Target, cytidine deaminase from Eubacteriales: MDNKKLIESALSVLNRSYCIYSKYKVAAAVEMADGTVYNGVNIENASYGLTICAERSAIANAITNGDSRKIKKIAILNKDSYPFPCGACRQFISEFTKDAEIIVAKSSDDYKVFNIKDLLPESFSLDDN

Starting design, an 85-residue minibinder: GEMRKAEIRALIRAVREMQRVVYRALHDVNNAYYLFLYDAREDGDATPEEIRRARREYRAQRAELEAEARTLEAMSQILRDLLDN

The predicted pose of the binder on its target:
Amino acid sequence: MDNKKLIESALSVLNRSYCIYSKYKVAAAVEMADGTVYNGVNIENASYGLTICAERSAIANAITNGDSRKIKKIAILNKDSYPFPCGACRQFISEFTKDAEIIVAKSSDDYKVFNIKDLLPESFSLDDN
Amino acid sequence: GEMRKAEIRALIRAVREMQRVVYRALHDVNNAYYLFLYDAREDGDATPEEIRRARREYRAQRAELEAEARTLEAMSQILRDLLDN
């Protein structure tokens, strides 16, 4: 799927974000290897560790409702910033792919693309002090 | 009584406002770090030492903010428990 169209799919659910704590709306659209697309939004919790990021929400939707287990591409959208997935979300995504493209977008016209392999903290760090 | 509960509800709202700041800061710290890594990979300008320093700073900032979030969660739970009694 075209990157702009995938971002637009994420945009279509952005207002469903449950972000009453941060007011930081995030949406995601995951394209699976079979070409199907599933959306998700962030779901915050008063216990921060229970917060579900938009990309994990989208993947949960895809696994529950779809036939493919392999991620091809994920668009992650916030209108104010490039919403990079954190380490936990990168680990979660890595369960379903070795080489998916990640799109972090402010809009369908303003986005960055990287492969999930390219921003591994361990590849840039020799010391975790 | 009712005045005491109104004060507790006001404190819950204050904790919620502090949670907003902390939760938003967690997003900002994460995004700034990974944007730095993205730019470093695209441009090749950052040294290994600069990347290690950025990672240590990111981990420290995140840990501090996560601890603050746990404290605010505990405060919120205590206040909500007081309303139920």

The site comprises the target loops around Tyr21, Ala46 and Phe84, together with the strand carrying Lys112 and the helical residues Arg90 and Asp118. The binder lays its first helix along this surface, with further contacts from its second. All structures and binding effects here are predictions from modelled interfaces, not measurements. Each candidate is made from the best binder so far, called the parent sequence, and compared with it.

## Candidate 1

Replacing asparagine 31 with alanine and arginine 80 with methionine decreases predicted affinity. In the parent sequence, Asn31 on the first helix hydrogen-bonds to the target's Tyr24 and Phe84 backbone. Alanine's methyl group can make neither bond and only grazes the surface. Arg80, on the second helix, has little contact to lose, so position 31 is the likelier cause, although binder Arg55 also loses its salt bridge to target Glu122.

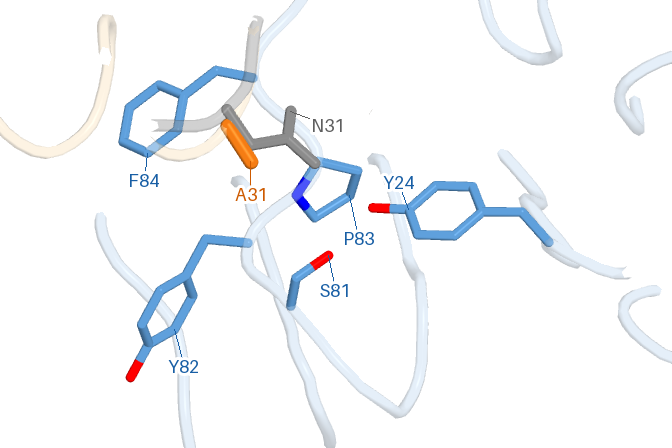
Asparagine 31 to alanine near target Tyr24 and Phe84, with the old side chain gray, the new one orange and target residues blue. These views use one predicted model apiece and draw its polar contacts as dashes; the text counts only contacts that most of the models share.

## Candidate 2

Changing tyrosine 23 to phenylalanine leaves predicted affinity about the same. The ring, on the first helix, still packs against target Tyr21, Ser22 and Tyr48, but without its hydroxyl it loses hydrogen bonds to the backbone of Asn45, Ala46 and Tyr48. Packing thus appears to matter more than these bonds. The parent sequence keeps tyrosine.

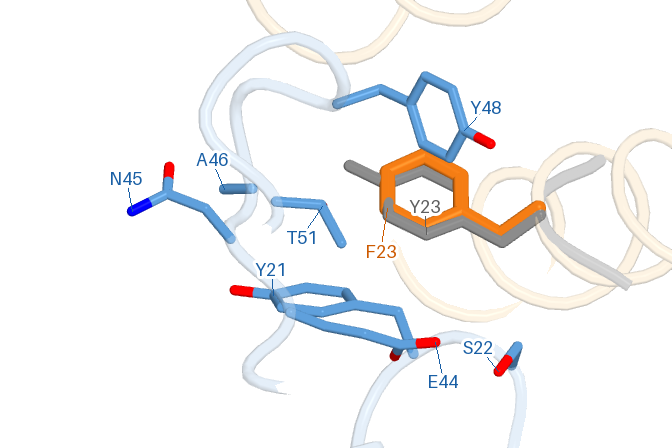
Tyrosine 23 to phenylalanine beside target Tyr21, Ser22 and Tyr48.

## Candidate 3

With glutamine 19 changed to methionine and serine 76 to tyrosine, predicted affinity increases. Met19 retains glutamine's contact with target Tyr21 and adds Ala46. On the second helix, Tyr76 also reaches Ala46, where serine made no lasting contact. Greater nonpolar coverage of this patch plausibly explains the gain, which comes despite loss of the salt bridge from binder Arg55 to target Glu122. Neither replacement can be credited alone, and both enter the parent sequence.

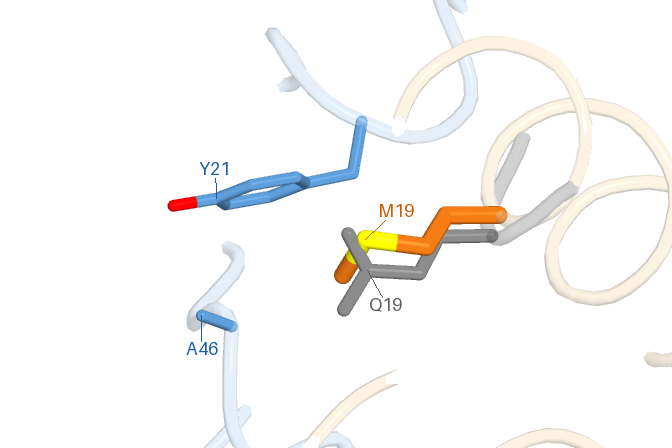
Glutamine 19 to methionine near target Tyr21 and Ala46.

## Candidate 4

Replacing both methionine 19 and tyrosine 76 with leucine sharply decreases predicted affinity. Neither leucine holds a contact with the target's Tyr21–Ala46 patch, and binder Arg16 also leaves Tyr21. Hydrophobicity alone seems insufficient: branched leucine probably lacks the reach of methionine or the broad face of tyrosine.

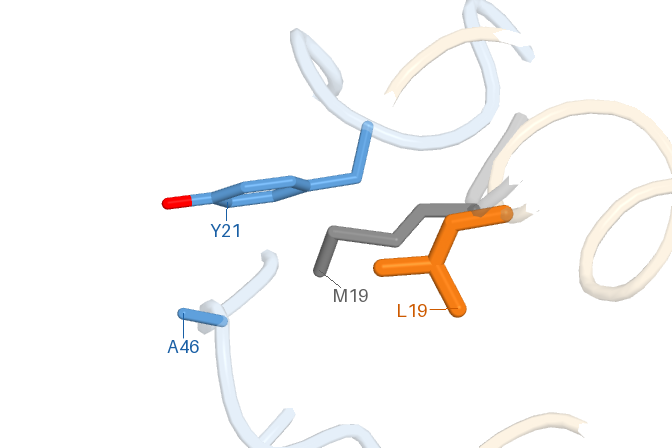
Methionine 19 to leucine near target Tyr21 and Ala46.

## Candidate 5

Tyrosine 34 to valine, combined with leucine 35 to lysine, produces a large decrease in predicted affinity. Both first-helix positions still touch target Phe84, but Val34 loses tyrosine's packing and hydrogen bond with Arg90, and Lys35 loses leucine's packing against Lys112. The new lysine may also be repelled by that positively charged target residue. Polar contacts gained elsewhere do not compensate.

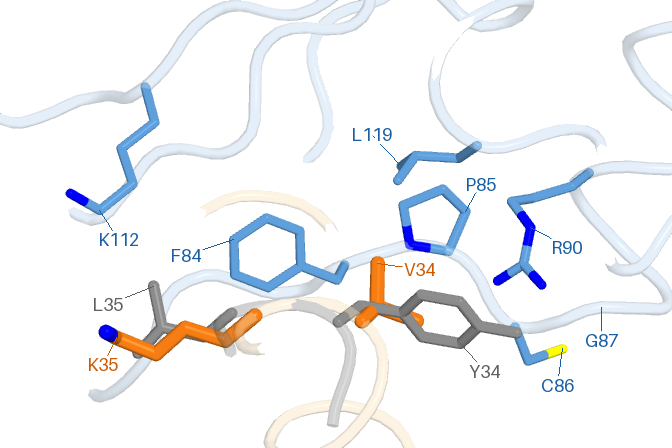
Tyrosine 34 to valine and leucine 35 to lysine around target Phe84, Arg90 and Lys112.

## Candidate 6

When asparagine 30 becomes serine and asparagine 31 becomes methionine, predicted affinity decreases steeply. Both asparagines hydrogen-bond to the target's Phe84 backbone, while Asn30 also packs against Cys86 and Asn31 bonds to Tyr24. The shorter serine makes no stable contact, and methionine merely rests on target Ser81. The loop's exposed backbone probably needs polar partners of the right length.

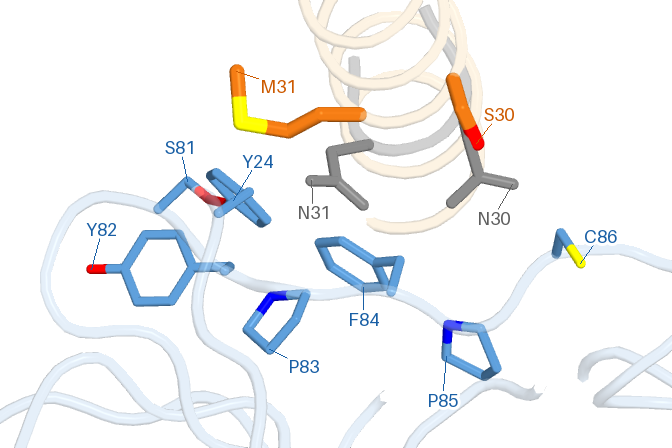
Asparagine 30 to serine and asparagine 31 to methionine near target Tyr24, Ser81, Phe84 and Cys86.

## Candidate 7

Arginine 41 to lysine has no appreciable effect on predicted affinity. Lys41, late in the first helix, still touches target Asp118 but gives up arginine's salt bridge to it and contact with Phe124. That bridge may contribute little, or one newly formed between binder Arg59 and target Glu122 may offset it. Arginine is retained.

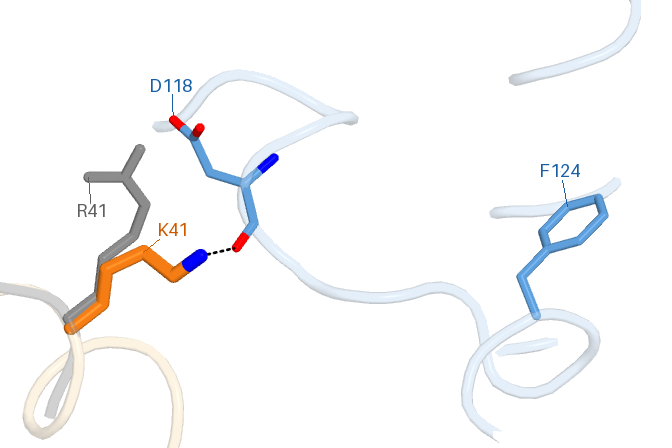
Arginine 41 to lysine beside target Asp118 and Phe124.

## Candidate 8

Changing both leucine 37 and tyrosine 38 to valine decreases predicted affinity. Position 37 only brushes the target with either side chain. Tyr38, however, spans target Phe84, Lys112 and Phe114, and valine reaches just the two phenylalanines. The smaller packing surface at 38 is a plausible cause, although the replacements are not tested separately.

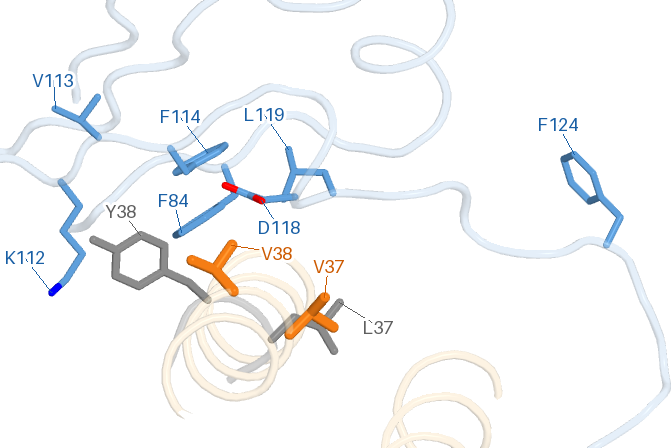
Leucine 37 to valine and tyrosine 38 to valine near target Phe84, Lys112, Phe114 and Leu119.

## Candidate 9

Replacing tyrosine 23 with glycine and arginine 24 with proline greatly decreases predicted affinity. Glycine removes the ring that lay against target Tyr21, Ser22 and Tyr48, and proline contacts target Ser22 instead of Tyr24. The binder shifts, taking its Arg16 and Met19 away from target Tyr21. Both new residues tend to destabilize helices, which may compound the lost packing.

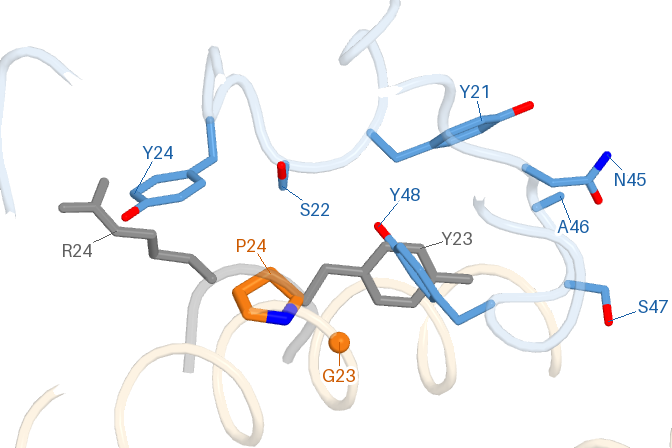
Tyrosine 23 to glycine and arginine 24 to proline near target Tyr21, Ser22, Tyr24 and Tyr48.

## Candidate 10

Predicted affinity decreases markedly on changing asparagine 31 to tyrosine. The ring packs against target Ser81 and Tyr82, but the hydrogen bonds to Tyr24 and the Phe84 backbone disappear. Alanine and methionine also forfeit these bonds, and this single replacement supports the inference that the position needs asparagine's compact amide more than added bulk.

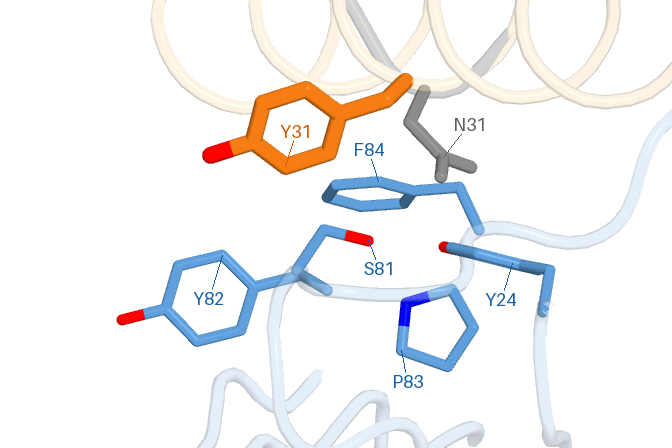
Asparagine 31 to tyrosine among target Tyr24, Ser81, Tyr82 and Phe84.

## Candidate 11

Arginine 16 to methionine, together with arginine 20 to leucine, gives a large decrease in predicted affinity. Both new first-helix side chains pack against the target's Tyr21 region, but Arg16's hydrogen bond to the target Ile20 backbone is gone. The binder settles differently, with its Met19 and Tyr23 losing target Tyr21. This rearrangement seems to cost more than new hydrogen bonds farther along the helix return.

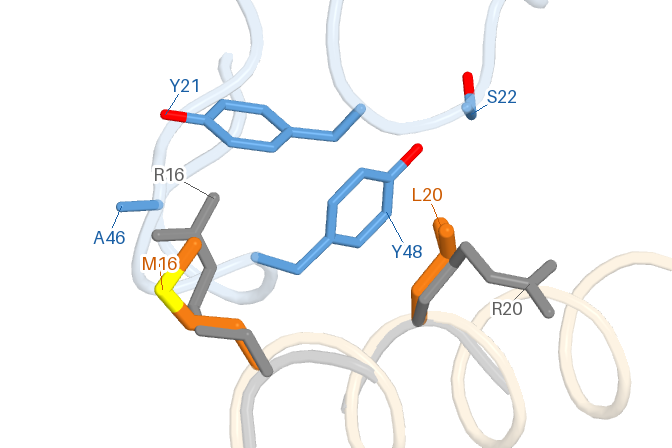
Arginine 16 to methionine and arginine 20 to leucine near target Tyr21, Ser22, Ala46 and Tyr48, with the old binder laid onto the new pose.

## Candidate 12

With arginine 24 changed to phenylalanine and tyrosine 34 to valine, predicted affinity decreases severely. In the parent sequence, Arg24 rests on target Tyr24, and Tyr34 engages target Phe84 and Arg90. The candidate cannot be placed reliably on the target, so its contacts offer no explanation. It shares Val34 with candidate 5, which casts suspicion on that replacement without clearing Phe24.

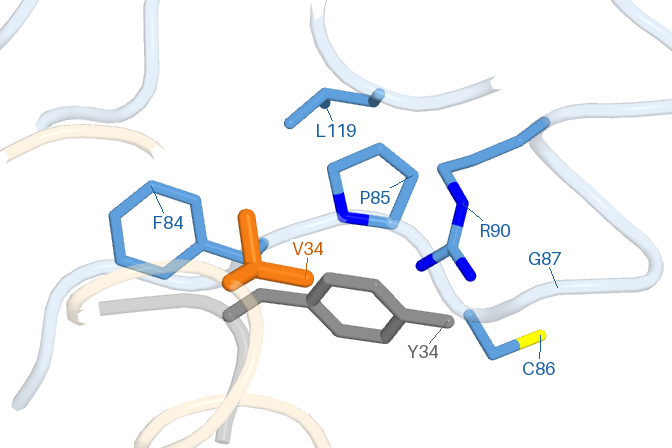
Tyrosine 34 to valine near target Phe84 and Arg90.

## Candidate 13

Replacing histidine 27 with tyrosine increases predicted affinity. Histidine, midway along the first helix, packs only against target Tyr24. Tyrosine keeps that contact, adds Ser22 and hydrogen-bonds to Asn42 and Glu44. The longer aromatic side chain appears to suit a site offering a packing surface with polar groups beyond it. Tyr27 joins Met19 and Tyr76 in the parent sequence.

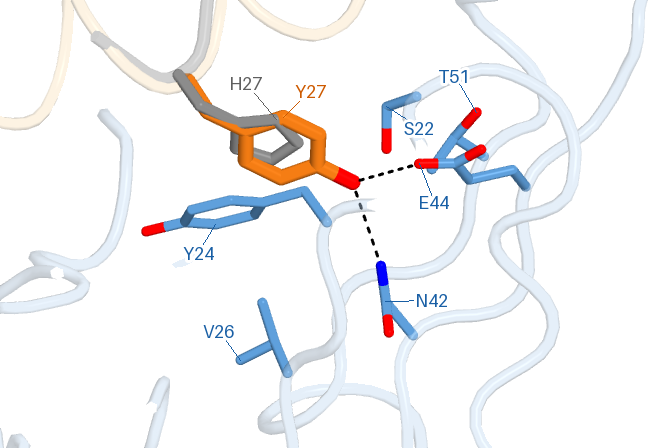
Histidine 27 to tyrosine among target Ser22, Tyr24, Asn42 and Glu44.

## Candidate 14

Predicted affinity is essentially unchanged by arginine 59 to histidine. This second-helix position trades a glancing contact with target Asp128 for a hydrogen bond to Glu122. Such a peripheral bond probably gains little over bonding to water, and the replacement is not carried forward.

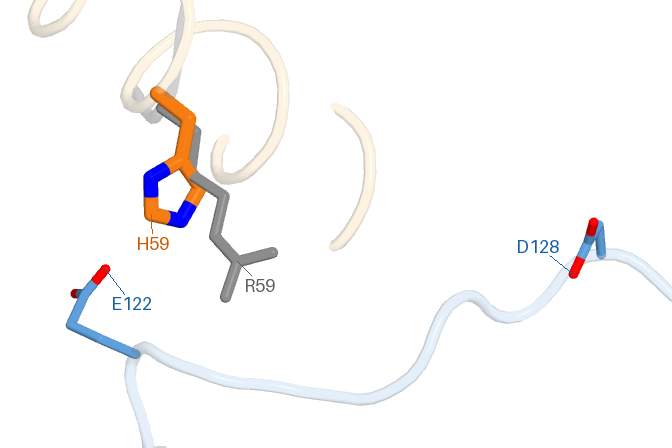
Arginine 59 to histidine near target Glu122 and Asp128.

## Candidate 15

Tyrosine 34 to isoleucine decreases predicted affinity. Like valine, isoleucine stays against target Phe84 but does not reach Arg90. With no accompanying replacement, this result suggests that tyrosine's ability to span both residues matters, and that a short, branched side chain cannot stand in for it.

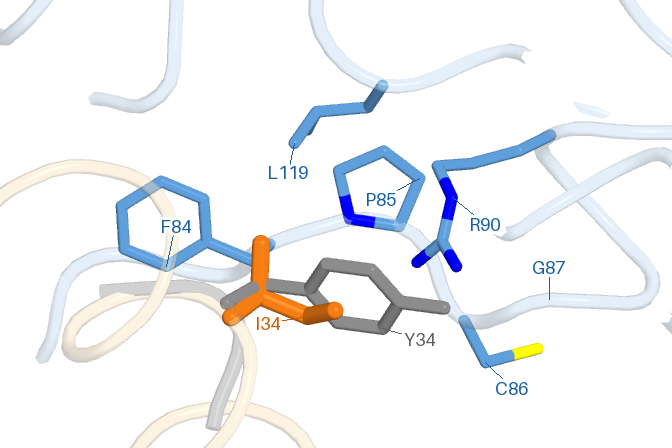
Tyrosine 34 to isoleucine near target Phe84 and Arg90.

## Candidate 16

Changing tyrosine 23 to aspartate causes a steep decrease in predicted affinity. No dependable binding arrangement emerges, so the new contacts are unknown. Aspartate removes the ring packed against target Tyr21, Ser22 and Tyr48, and would probably pay heavily to bury its charge near backbone carbonyls.

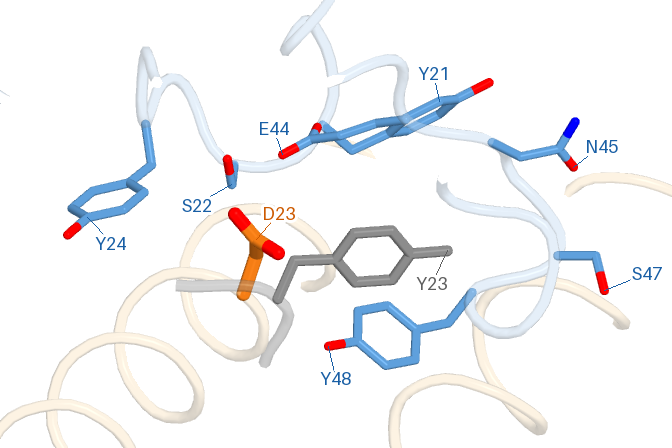
Tyrosine 23 to aspartate, laid onto the earlier design's pose, near target Tyr21, Ser22 and Tyr48.

## Candidate 17

When tyrosine 23 and glutamate 73 both become leucine, predicted affinity decreases. Leu23 touches the same target residues as the ring but makes no backbone hydrogen bonds. On the second helix, Leu73 stays against target Ala46 and Ser47 but loses glutamate's hydrogen bond to Ser47. Since phenylalanine is tolerated at 23 without those backbone bonds, the likelier causes are the missing aromatic face, the lost Ser47 bond, or both.

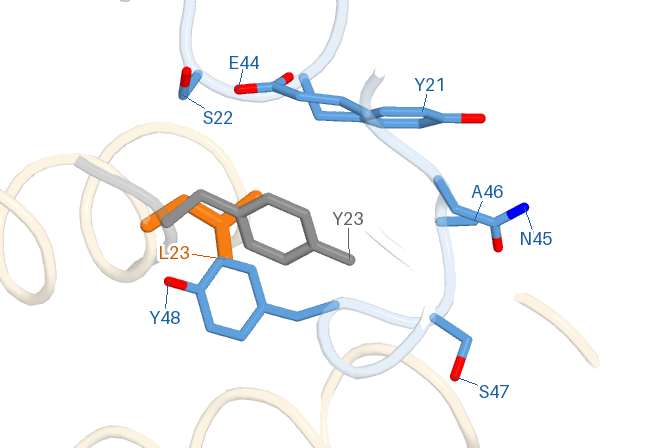
Tyrosine 23 to leucine beside target Tyr21, Ser22 and Tyr48.

## Candidate 18

Arginine 20 to leucine, paired with arginine 52 to glycine, leaves predicted affinity much as it was. Leu20 keeps contact with target Ser22 and Lys23 while releasing Tyr21, and position 52 on the second helix has no persistent contact either way. This tolerance of Leu20 hints that the decrease in candidate 11 involves Met16, alone or in combination, although the parent sequences differ. Neither replacement is kept.

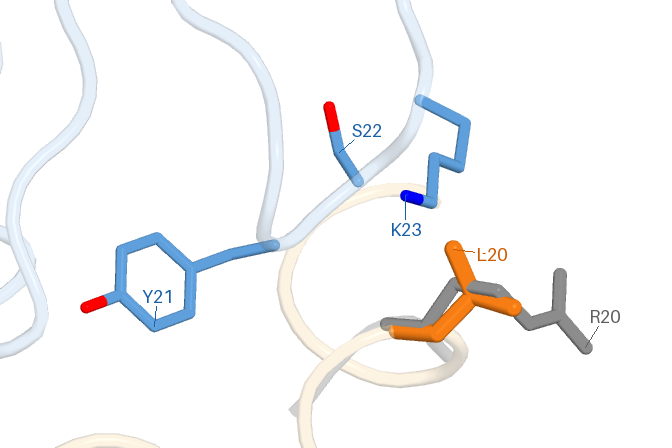
Arginine 20 to leucine near target Tyr21, Ser22 and Lys23.

## Final design

The best design overall is candidate 13: GEMRKAEIRALIRAVREMMRVVYRALYDVNNAYYLFLYDAREDGDATPEEIRRARREYRAQRAELEAEARTLEAMYQILRDLLDN

It carries glutamine 19 to methionine, histidine 27 to tyrosine and serine 76 to tyrosine. Its predicted affinity exceeds that of the starting design, and its interface is modelled with confidence.

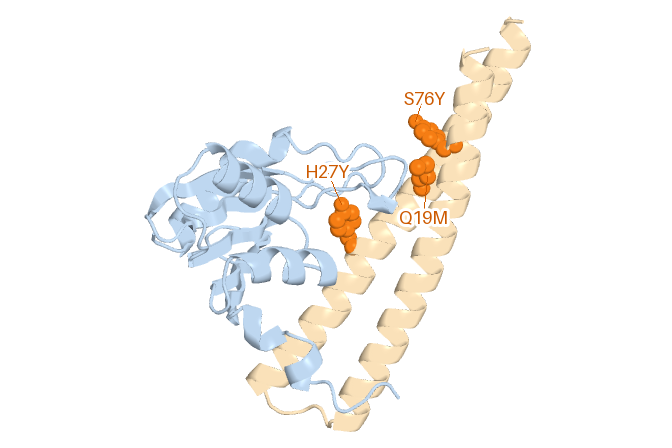
The final complex, with the target pale blue, the binder pale orange and side chains that differ from the start as orange spheres.

The predictions favor a first helix that presents aromatic rings and precisely placed polar groups. Binder position 23 prefers tyrosine or phenylalanine against target Tyr21, Ser22 and Tyr48. Position 27 benefits from a tyrosine reaching target Asn42 and Glu44, and position 34 from one spanning target Phe84 and Arg90. Asn31 appears to supply important hydrogen bonds to the target's Tyr24 and Phe84 backbone.

Evidence from paired replacements also favors Met19 and Tyr76 over the target's Tyr21–Ala46 patch, and supports keeping binder Arg16, Arg24, Asn30, Leu35, Tyr38 and Glu73. Binder positions 20, 41, 52 and 59 tolerate the alternatives tried. The models argue against aspartate at 23, glycine and proline together at 23 and 24, short branched side chains in place of the interface tyrosines, and exchanging the hydrogen bonds of Asn31 for bulk.